Researcher: The target is guanosine-3',5'-bis(diphosphate) 3'-pyrophosphohydrolase from Undibacterium, possibly one domain of it: MSTLEKALATASQAHAGRIGEDGEAEVLHPIRVMLRLSDDEERQTALLHDTIEDGGMTAIELRAAGFSERIIEAVETLTGRPNETYDDYIRRVLLVPLAARVKRADVEEHASVVAQMPVNAEQQERMGNYERARIALSQA

The starting binder is a 116-residue nanobody: QVQLVESGGGLVRTGGSLRLSCAASGSIFGRYRFKWYRQAPGLQREWIATIRRSGLTDYASSVEGRFTGSRENEETVYLYLNNLEPEDTAVYYCEVITWHGELSYWGQGTQVTVSS

A model of the two together, with the target as the first chain:
Amino acid sequence: MSTLEKALATASQAHAGRIGEDGEAEVLHPIRVMLRLSDDEERQTALLHDTIEDGGMTAIELRAAGFSERIIEAVETLTGRPNETYDDYIRRVLLVPLAARVKRADVEEHASVVAQMPVNAEQQERMGNYERARIALSQA
Amino acid sequence: QVQLVESGGGLVRTGGSLRLSCAASGSIFGRYRFKWYRQAPGLQREWIATIRRSGLTDYASSVEGRFTGSRENEETVYLYLNNLEPEDTAVYYCEVITWHGELSYWGQGTQVTVSS
């Protein structure tokens, strides 16, 4: 049976050595997302949510590590598809309640980081994307 | 500000091979996927490959088995085009996209022409 500690160890391994967009260790992002949540299953999912996307892991590897099918489904849902727009991605995430709850926390964490960056066209576009996502995710 | 430059296009005979490259410059820290697209004259842009930050690559069925994507580093990816056919003639574009499609940047494209 999977634990929060196992999810943390898995995320630490998967993200090791990489630097995030805020200049800090990449693994701090899933940790901060996890800290915005209180449910254990949501927290494990938050820690793992980028392990396929960024960490090079597969669902098979997550299953072998002992994570539940519910957590694995959510992580797969949170992983973007090759030919998918951001808005279509969010609509798909909304169909899986566990994924949607984690994505809401993820969007809030991203928005808080980007809000502190110098204001320019790119920063404003990102903030707009997060606002649309927040609205969609709050109505689920 | 991120700028992308595609290169490696050219004229090649049917059955030939090319290596395309896409190099990003500027501040691209973070979670980037590189995507390859192509556009033949008068047609819509077609997605052909996505290269994740980890190097994992997904392909459109039209090119699977013939094209191979690889990632050199955070700023540079390649697309190896093998067994080229006249139908592969197009301008090939690279897109860099932050994770979840939140922000994207495009290159100007590189022409690939496959002669019979």

Where does it sit?

Modeller: Numbering each chain sequentially, without an antibody scheme, arginines in CDR1 and CDR2 face the target's acidic Glu26, Asp50, Glu53 and Asp54. Binder Trp47, Thr50 and Asp58 gather around Pro82 in a target loop, while CDR3 reaches helices carrying target Tyr86, Tyr89 and Glu122. All structures and effects on binding here are computed from a model's assessment of the interface, not measured.

Researcher: With that design as the baseline, what does Arg31Lys/Ser54Asn do?

Modeller: Binder Arg31, in CDR1, forms salt bridges with target Asp50 and Asp54, while Ser54, in CDR2, grazes target Asp54 and Gly56. The variant underperforms in silico and has no reliable placement. Lysine keeps the charge but may span the aspartates less well than arginine's broad guanidinium group, though either mutation could be responsible.

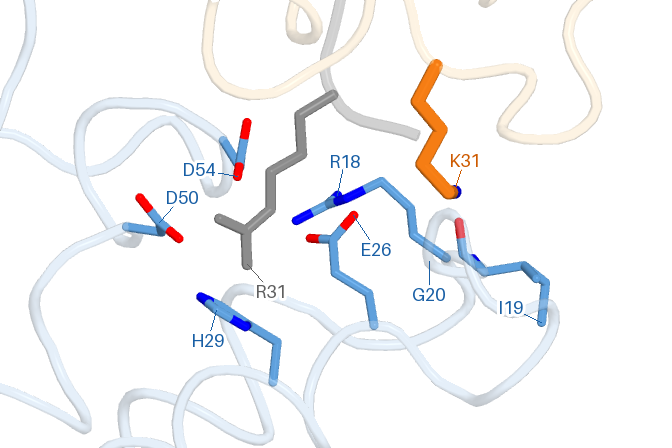
Arg31Lys is overlaid on the earlier pose near target Asp50 and Asp54, with the old side chain gray, the new one orange and target residues blue. Throughout, dashed lines are the polar contacts of just the one model drawn; the description keeps to bonds found in a majority of the models.

Researcher: What about Arg52Tyr/Leu103Ile?

Modeller: Arg52, in CDR2, pairs with target Glu53 and hydrogen-bonds to the target's Gly80 backbone. Leu103, in CDR3, rests against target Glu122, Glu125 and Arg126. The pair is predicted to weaken binding, and the new contacts are uncertain. Tyrosine gives up a complementary charge, and isoleucine's earlier branching may fit the helix less well.

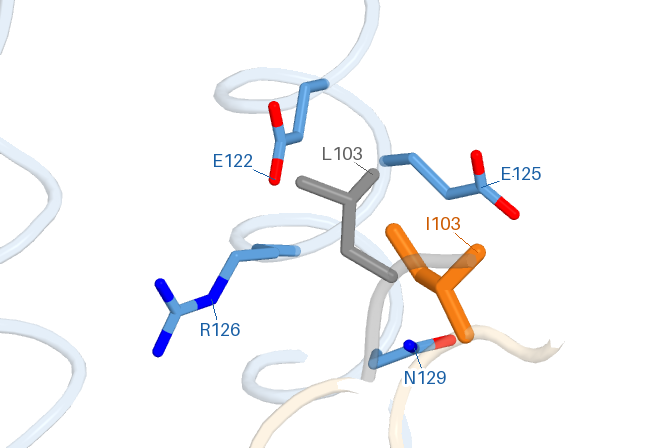
Leu103Ile is shown with target Glu122, Glu125 and Arg126.

Researcher: And Ser54Ala alone?

Modeller: The serine only brushes target Asp54 and Gly56. Alanine comes out ahead in the prediction and joins the baseline. Its own contacts stay slight, but binder Lys35 trades a hydrogen bond to the target's Pro82 backbone for one to Asn83, and binder Tyr105 gains one to target Glu122. The benefit may therefore be indirect, through a small shift in seating.

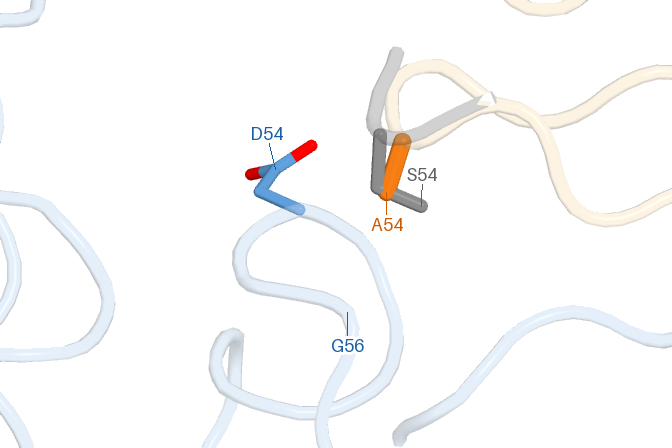
Ser54Ala appears beside target Asp54 and Gly56.

Researcher: How does Asp58Phe/Gly101Pro fare?

Modeller: Asp58, in CDR2, lies against target Pro82, and Gly101, in CDR3, skims target Tyr86. This variant comes out behind in the prediction, without a dependable pose. Phenylalanine might crowd the target loop, or proline might restrict the bend of CDR3.

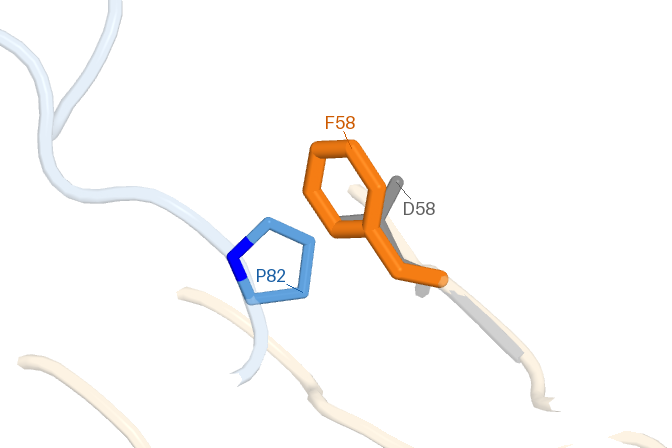
Asp58Phe is overlaid on the earlier pose beside target Pro82.

Researcher: What happens with Glu102Asp?

Modeller: Glu102, in CDR3, contacts target Tyr86 and Tyr130, hydrogen-bonding to the latter and, through its backbone, to target Asn129. The prediction is essentially unchanged, so the baseline keeps glutamate. The shorter aspartate retains only the Tyr86 contact. Binder Lys35 also loses its bond to target Asn83, and binder His100 its packing against Tyr86, which suggests these contacts contribute little.

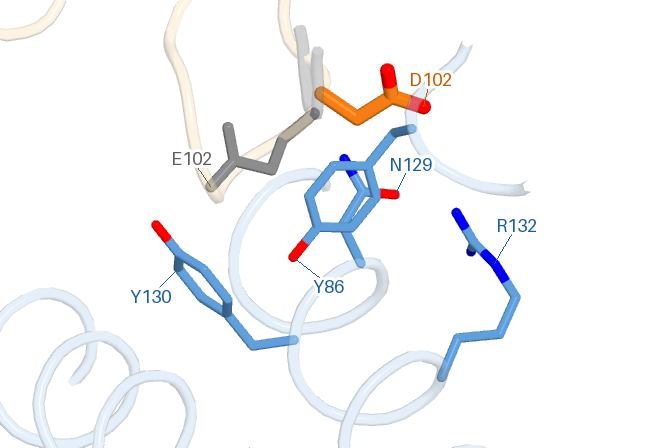
Glu102Asp is drawn with target Tyr86, Asn129 and Tyr130.

Researcher: And Arg31His/Asp58Ala?

Modeller: Binder Arg31 bridges target Asp50 and Asp54, and binder Asp58 touches target Pro82. The variant underperforms in silico and cannot be placed with confidence. Histidine is shorter and mostly neutral, so it probably serves the aspartates poorly, although trimming position 58 could also matter.

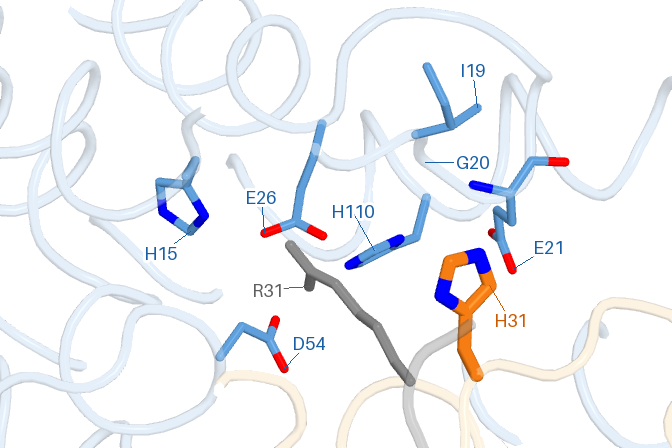
Arg31His is shown near target Glu21, Glu26 and Asp54.

Researcher: What does Arg33Glu/His100Asp do?

Modeller: Arg33, in CDR1, forms a salt bridge with target Glu53 and a hydrogen bond to the target's Arg81 backbone. His100, in CDR3, nestles against target Tyr86 and Tyr89 and hydrogen-bonds to target Tyr89 and Lys103. Together the mutations are predicted to weaken binding greatly. No trustworthy pose emerges, plausibly because both add negative charge facing an acidic site.

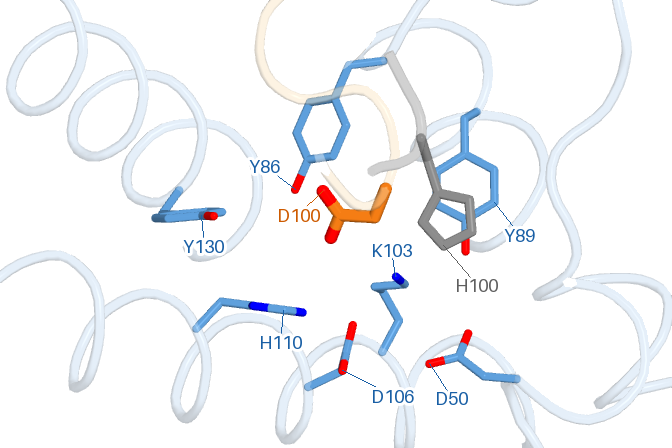
His100Asp appears among target Tyr86, Tyr89, Lys103 and Asp106.

Researcher: How about Arg33Pro/Asp58Tyr?

Modeller: This replaces the same arginine, with its links to target Glu53 and Arg81, and the aspartate beside target Pro82. It comes out far behind in the prediction, with its placement unresolved. Proline removes a backbone hydrogen-bond donor and may distort the end of CDR1, while tyrosine may be too bulky at position 58.

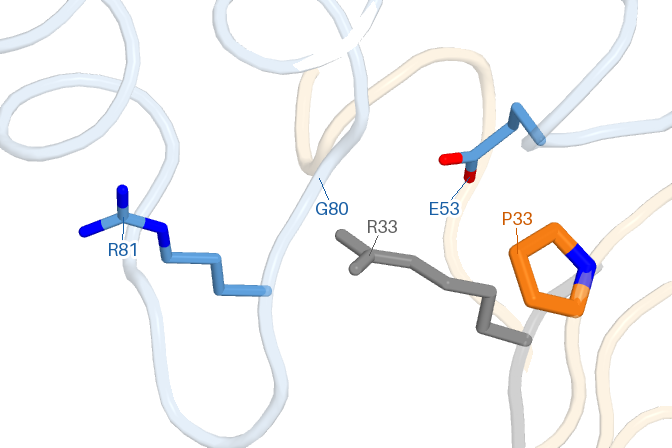
Arg33Pro is drawn beside target Glu53, Gly80 and Arg81.

Researcher: And Arg33Ser/Thr50Gln?

Modeller: Binder Arg33 holds target Glu53 and Arg81, while Thr50, in CDR2, sits against target Pro82 and hydrogen-bonds to its backbone. The variant comes out about level in the prediction and is not carried forward. Ser33 has no consistent contact, and Gln50 only grazes target Glu53 and Pro82. Binder Lys35, Asp58 and His100 also lose contacts, but binder Arg52 gains packing against target Glu53, and binder Ala54 against target Gly55. That may compensate, so the Arg33 salt bridge seems dispensable in this setting.

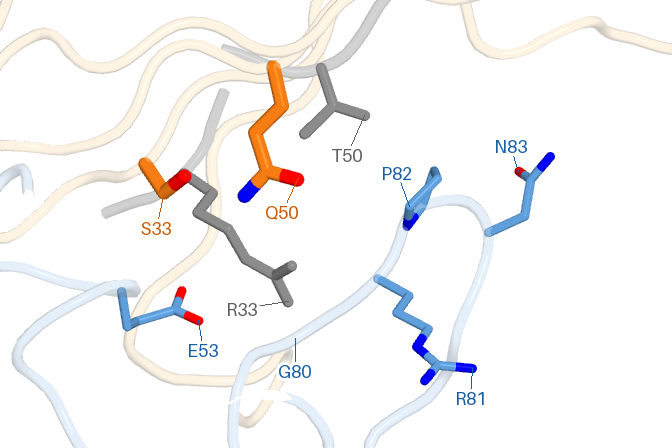
Arg33Ser/Thr50Gln is shown with target Glu53, Arg81 and Pro82.

Researcher: What does Arg33Glu do by itself?

Modeller: It again removes the arginine that meets target Glu53 and the Arg81 backbone. The variant underperforms severely in silico and has no credible pose, so this mutation is damaging even without His100Asp. Since serine is tolerated alongside Thr50Gln, repulsion from target Glu53 is a likelier explanation than the lost salt bridge alone.

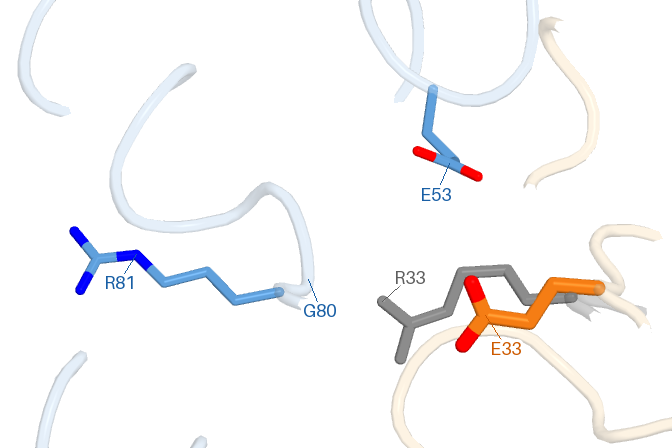
Arg33Glu appears with target Glu53, Gly80 and Arg81.

Researcher: What about Arg53Gln/Gly101Trp?

Modeller: Arg53, in CDR2, forms a salt bridge with target Glu26 and leans on target Arg18 despite their like charges. Binder Gly101 lightly touches target Tyr86. The combination is predicted to weaken binding, and its contacts cannot be assigned. Losing the salt bridge may outweigh any relief from repulsion, or tryptophan may not fit where glycine does.

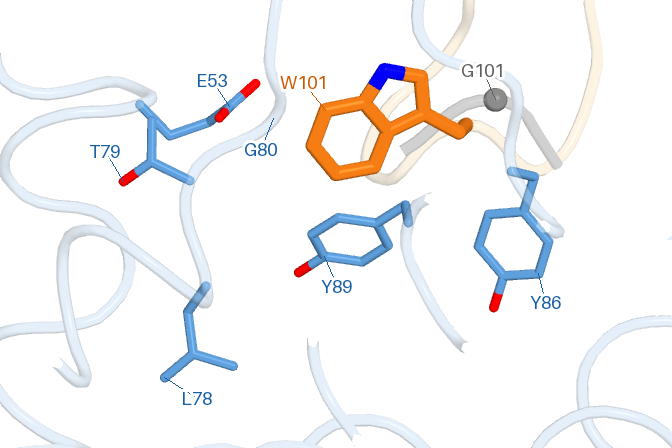
Gly101Trp is shown near target Glu53, Tyr86 and Tyr89.

Researcher: And Arg31Asn/Tyr105Gly?

Modeller: Binder Arg31 pairs with target Asp50 and Asp54, and Tyr105, in CDR3, hydrogen-bonds to target Glu122. This variant falls far behind in the prediction, with no settled arrangement. Asparagine lacks the charge and glycine has no side chain, so separate parts of the interface probably suffer together.

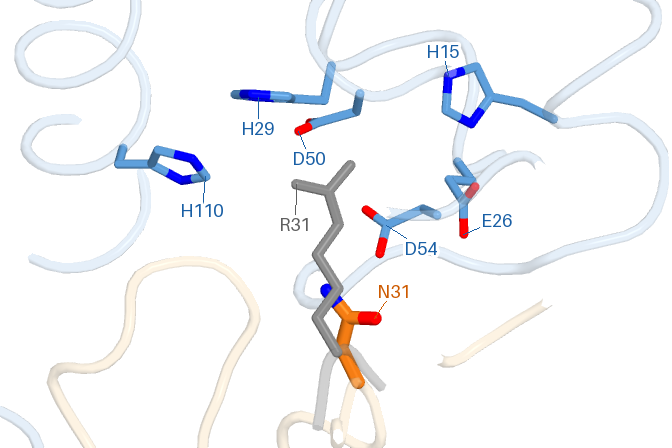
Arg31Asn is drawn with target His29, Asp50 and Asp54.

Researcher: How does Arg31Lys/Arg53Ile fare?

Modeller: The first arginine engages target Asp50 and Asp54, the second target Glu26 and Arg18. Replacing both is predicted to weaken binding sharply, and the pose is uncertain. The drop exceeds that of Arg31Lys/Ser54Asn, hinting that isoleucine suits this charged patch poorly, although the baselines differ.

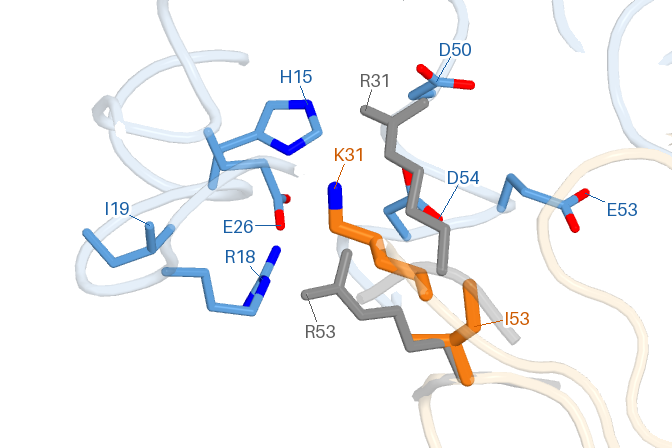
Arg31Lys/Arg53Ile appears with target Arg18, Glu26, Asp50 and Asp54.

Researcher: What happens with Leu56Lys/Glu102Ser?

Modeller: In the baseline, Leu56 of CDR2 has no persistent target contact, while binder Glu102 meets target Tyr86, Asn129 and Tyr130. The variant outperforms in silico, and both mutations join Ser54Ala in the baseline. Lys56 finds no steady partner either, and Ser102 merely brushes target Glu125 and Asn129, so contacts do not explain the gain. Both mutations make the binder more positive, which may suit the acidic surface.

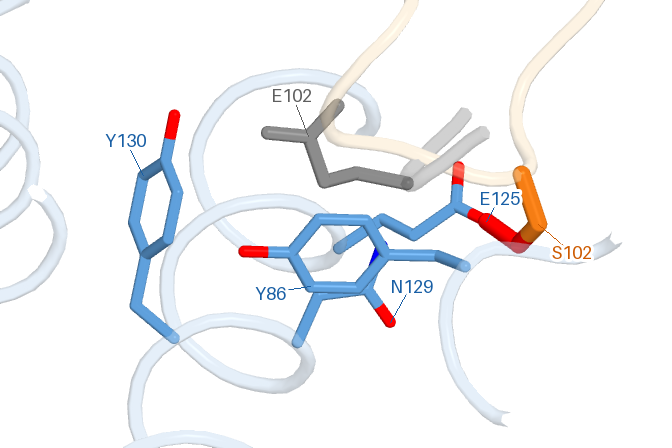
Glu102Ser is shown with target Tyr86, Glu125, Asn129 and Tyr130.

Researcher: And Tyr32Ser/Ser102Gly?

Modeller: Tyr32, in CDR1, hydrogen-bonds to target Glu122, and binder Ser102 skims target Glu125 and Asn129. The pair is predicted to strengthen binding and becomes the baseline. Ser32 makes no lasting contact, and Gly102 only grazes target Tyr86 and Asn129, leaving the gain unexplained by contacts. Smaller residues may let the loops settle more comfortably, but neither mutation can be credited alone.

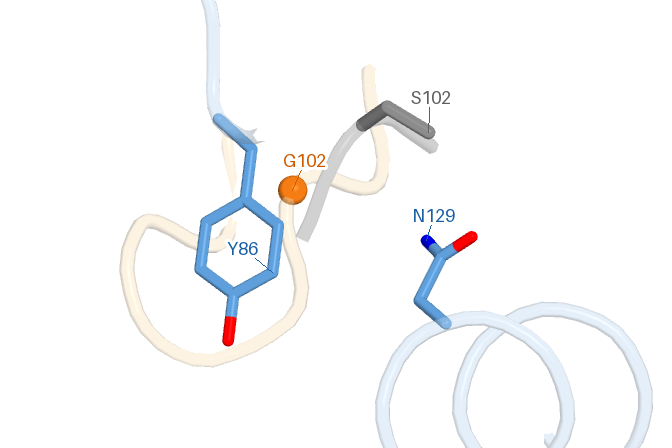
Ser102Gly is drawn near target Tyr86 and Asn129, with the old binder overlaid on the new pose.

Researcher: What does Trp99Lys do?

Modeller: Trp99, in CDR3, lies against target Glu53, Gly80 and Tyr89. Lysine comes out behind in the prediction, so tryptophan stays. Yet Lys99 forms salt bridges with target Asp50 and Asp54, and binder His100 gains contacts with target Glu21 and Tyr130. The broad ring's packing is probably worth more than another charge on aspartates that binder Arg31 already serves.

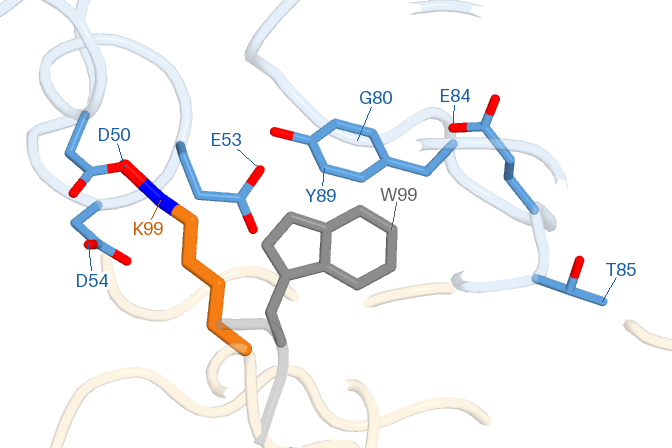
Trp99Lys appears among target Asp50, Glu53, Asp54, Gly80 and Tyr89.

Researcher: How about Arg52His/Arg53His?

Modeller: Binder Arg52 holds target Glu53 and the Gly80 backbone. Binder Arg53 pairs with target Glu26, rests against target Arg18 and Asp54, and hydrogen-bonds to the target's Ile19 backbone. The variant underperforms by a wide margin in silico, with no reliable pose. The histidines probably lack the reach and charge to maintain that network.

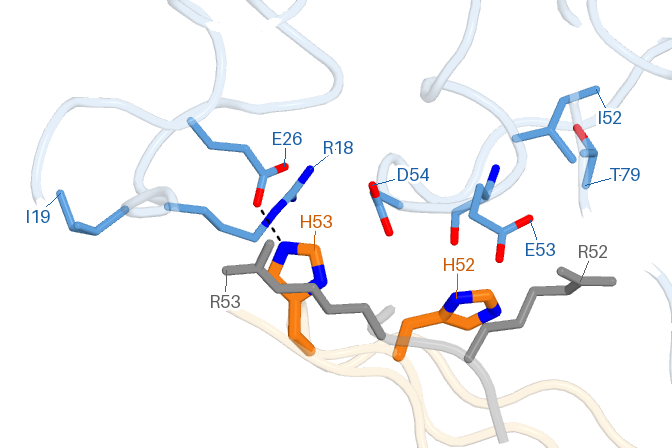
Arg52His/Arg53His is shown with target Arg18, Glu26, Glu53 and Asp54.

Researcher: Which design is best overall?

Modeller: The one carrying Tyr32Ser/Ser54Ala/Leu56Lys/Glu102Gly. It comes out far ahead of the start in the prediction, with moderate confidence in its modelled interface: QVQLVESGGGLVRTGGSLRLSCAASGSIFGRSRFKWYRQAPGLQREWIATIRRAGKTDYASSVEGRFTGSRENEETVYLYLNNLEPEDTAVYYCEVITWHGGLSYWGQGTQVTVSS

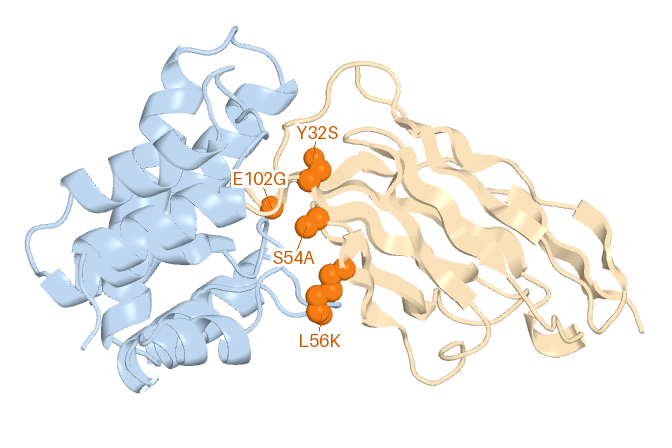
The final complex shows the target in pale blue and the binder in pale orange, with side chains that differ from the start as orange spheres.

Researcher: What does this target want from a binder?

Modeller: The predictions favor long, positive side chains facing its acidic patch: binder Arg31 at target Asp50 and Asp54, binder Arg52 at target Glu53, and binder Arg53 at target Glu26. The evidence for each comes from paired mutations. Binder position 33 can take serine alongside Thr50Gln, but glutamate there is strongly disfavored.

Around those charges, the predictions favor packing. Binder Trp99 is preferred over lysine against target Glu53, Gly80 and Tyr89. The best model also keeps binder Trp47, Thr50 and Asp58 around target Pro82, and binder Leu103 and Tyr105 on the helix bearing target Glu122, though their individual contributions are not isolated.

The predicted gains come from positions outside that core: alanine at binder position 54 and, in combinations, small residues at 32 and 102 and lysine at 56. The predictions argue against adding acids opposite the acidic patch, shortening arginines 31, 52 and 53, or trading aromatic packing for extra salt bridges. More tentatively, they disfavor proline at 33 or 101 and bulky rings at 58 or 101.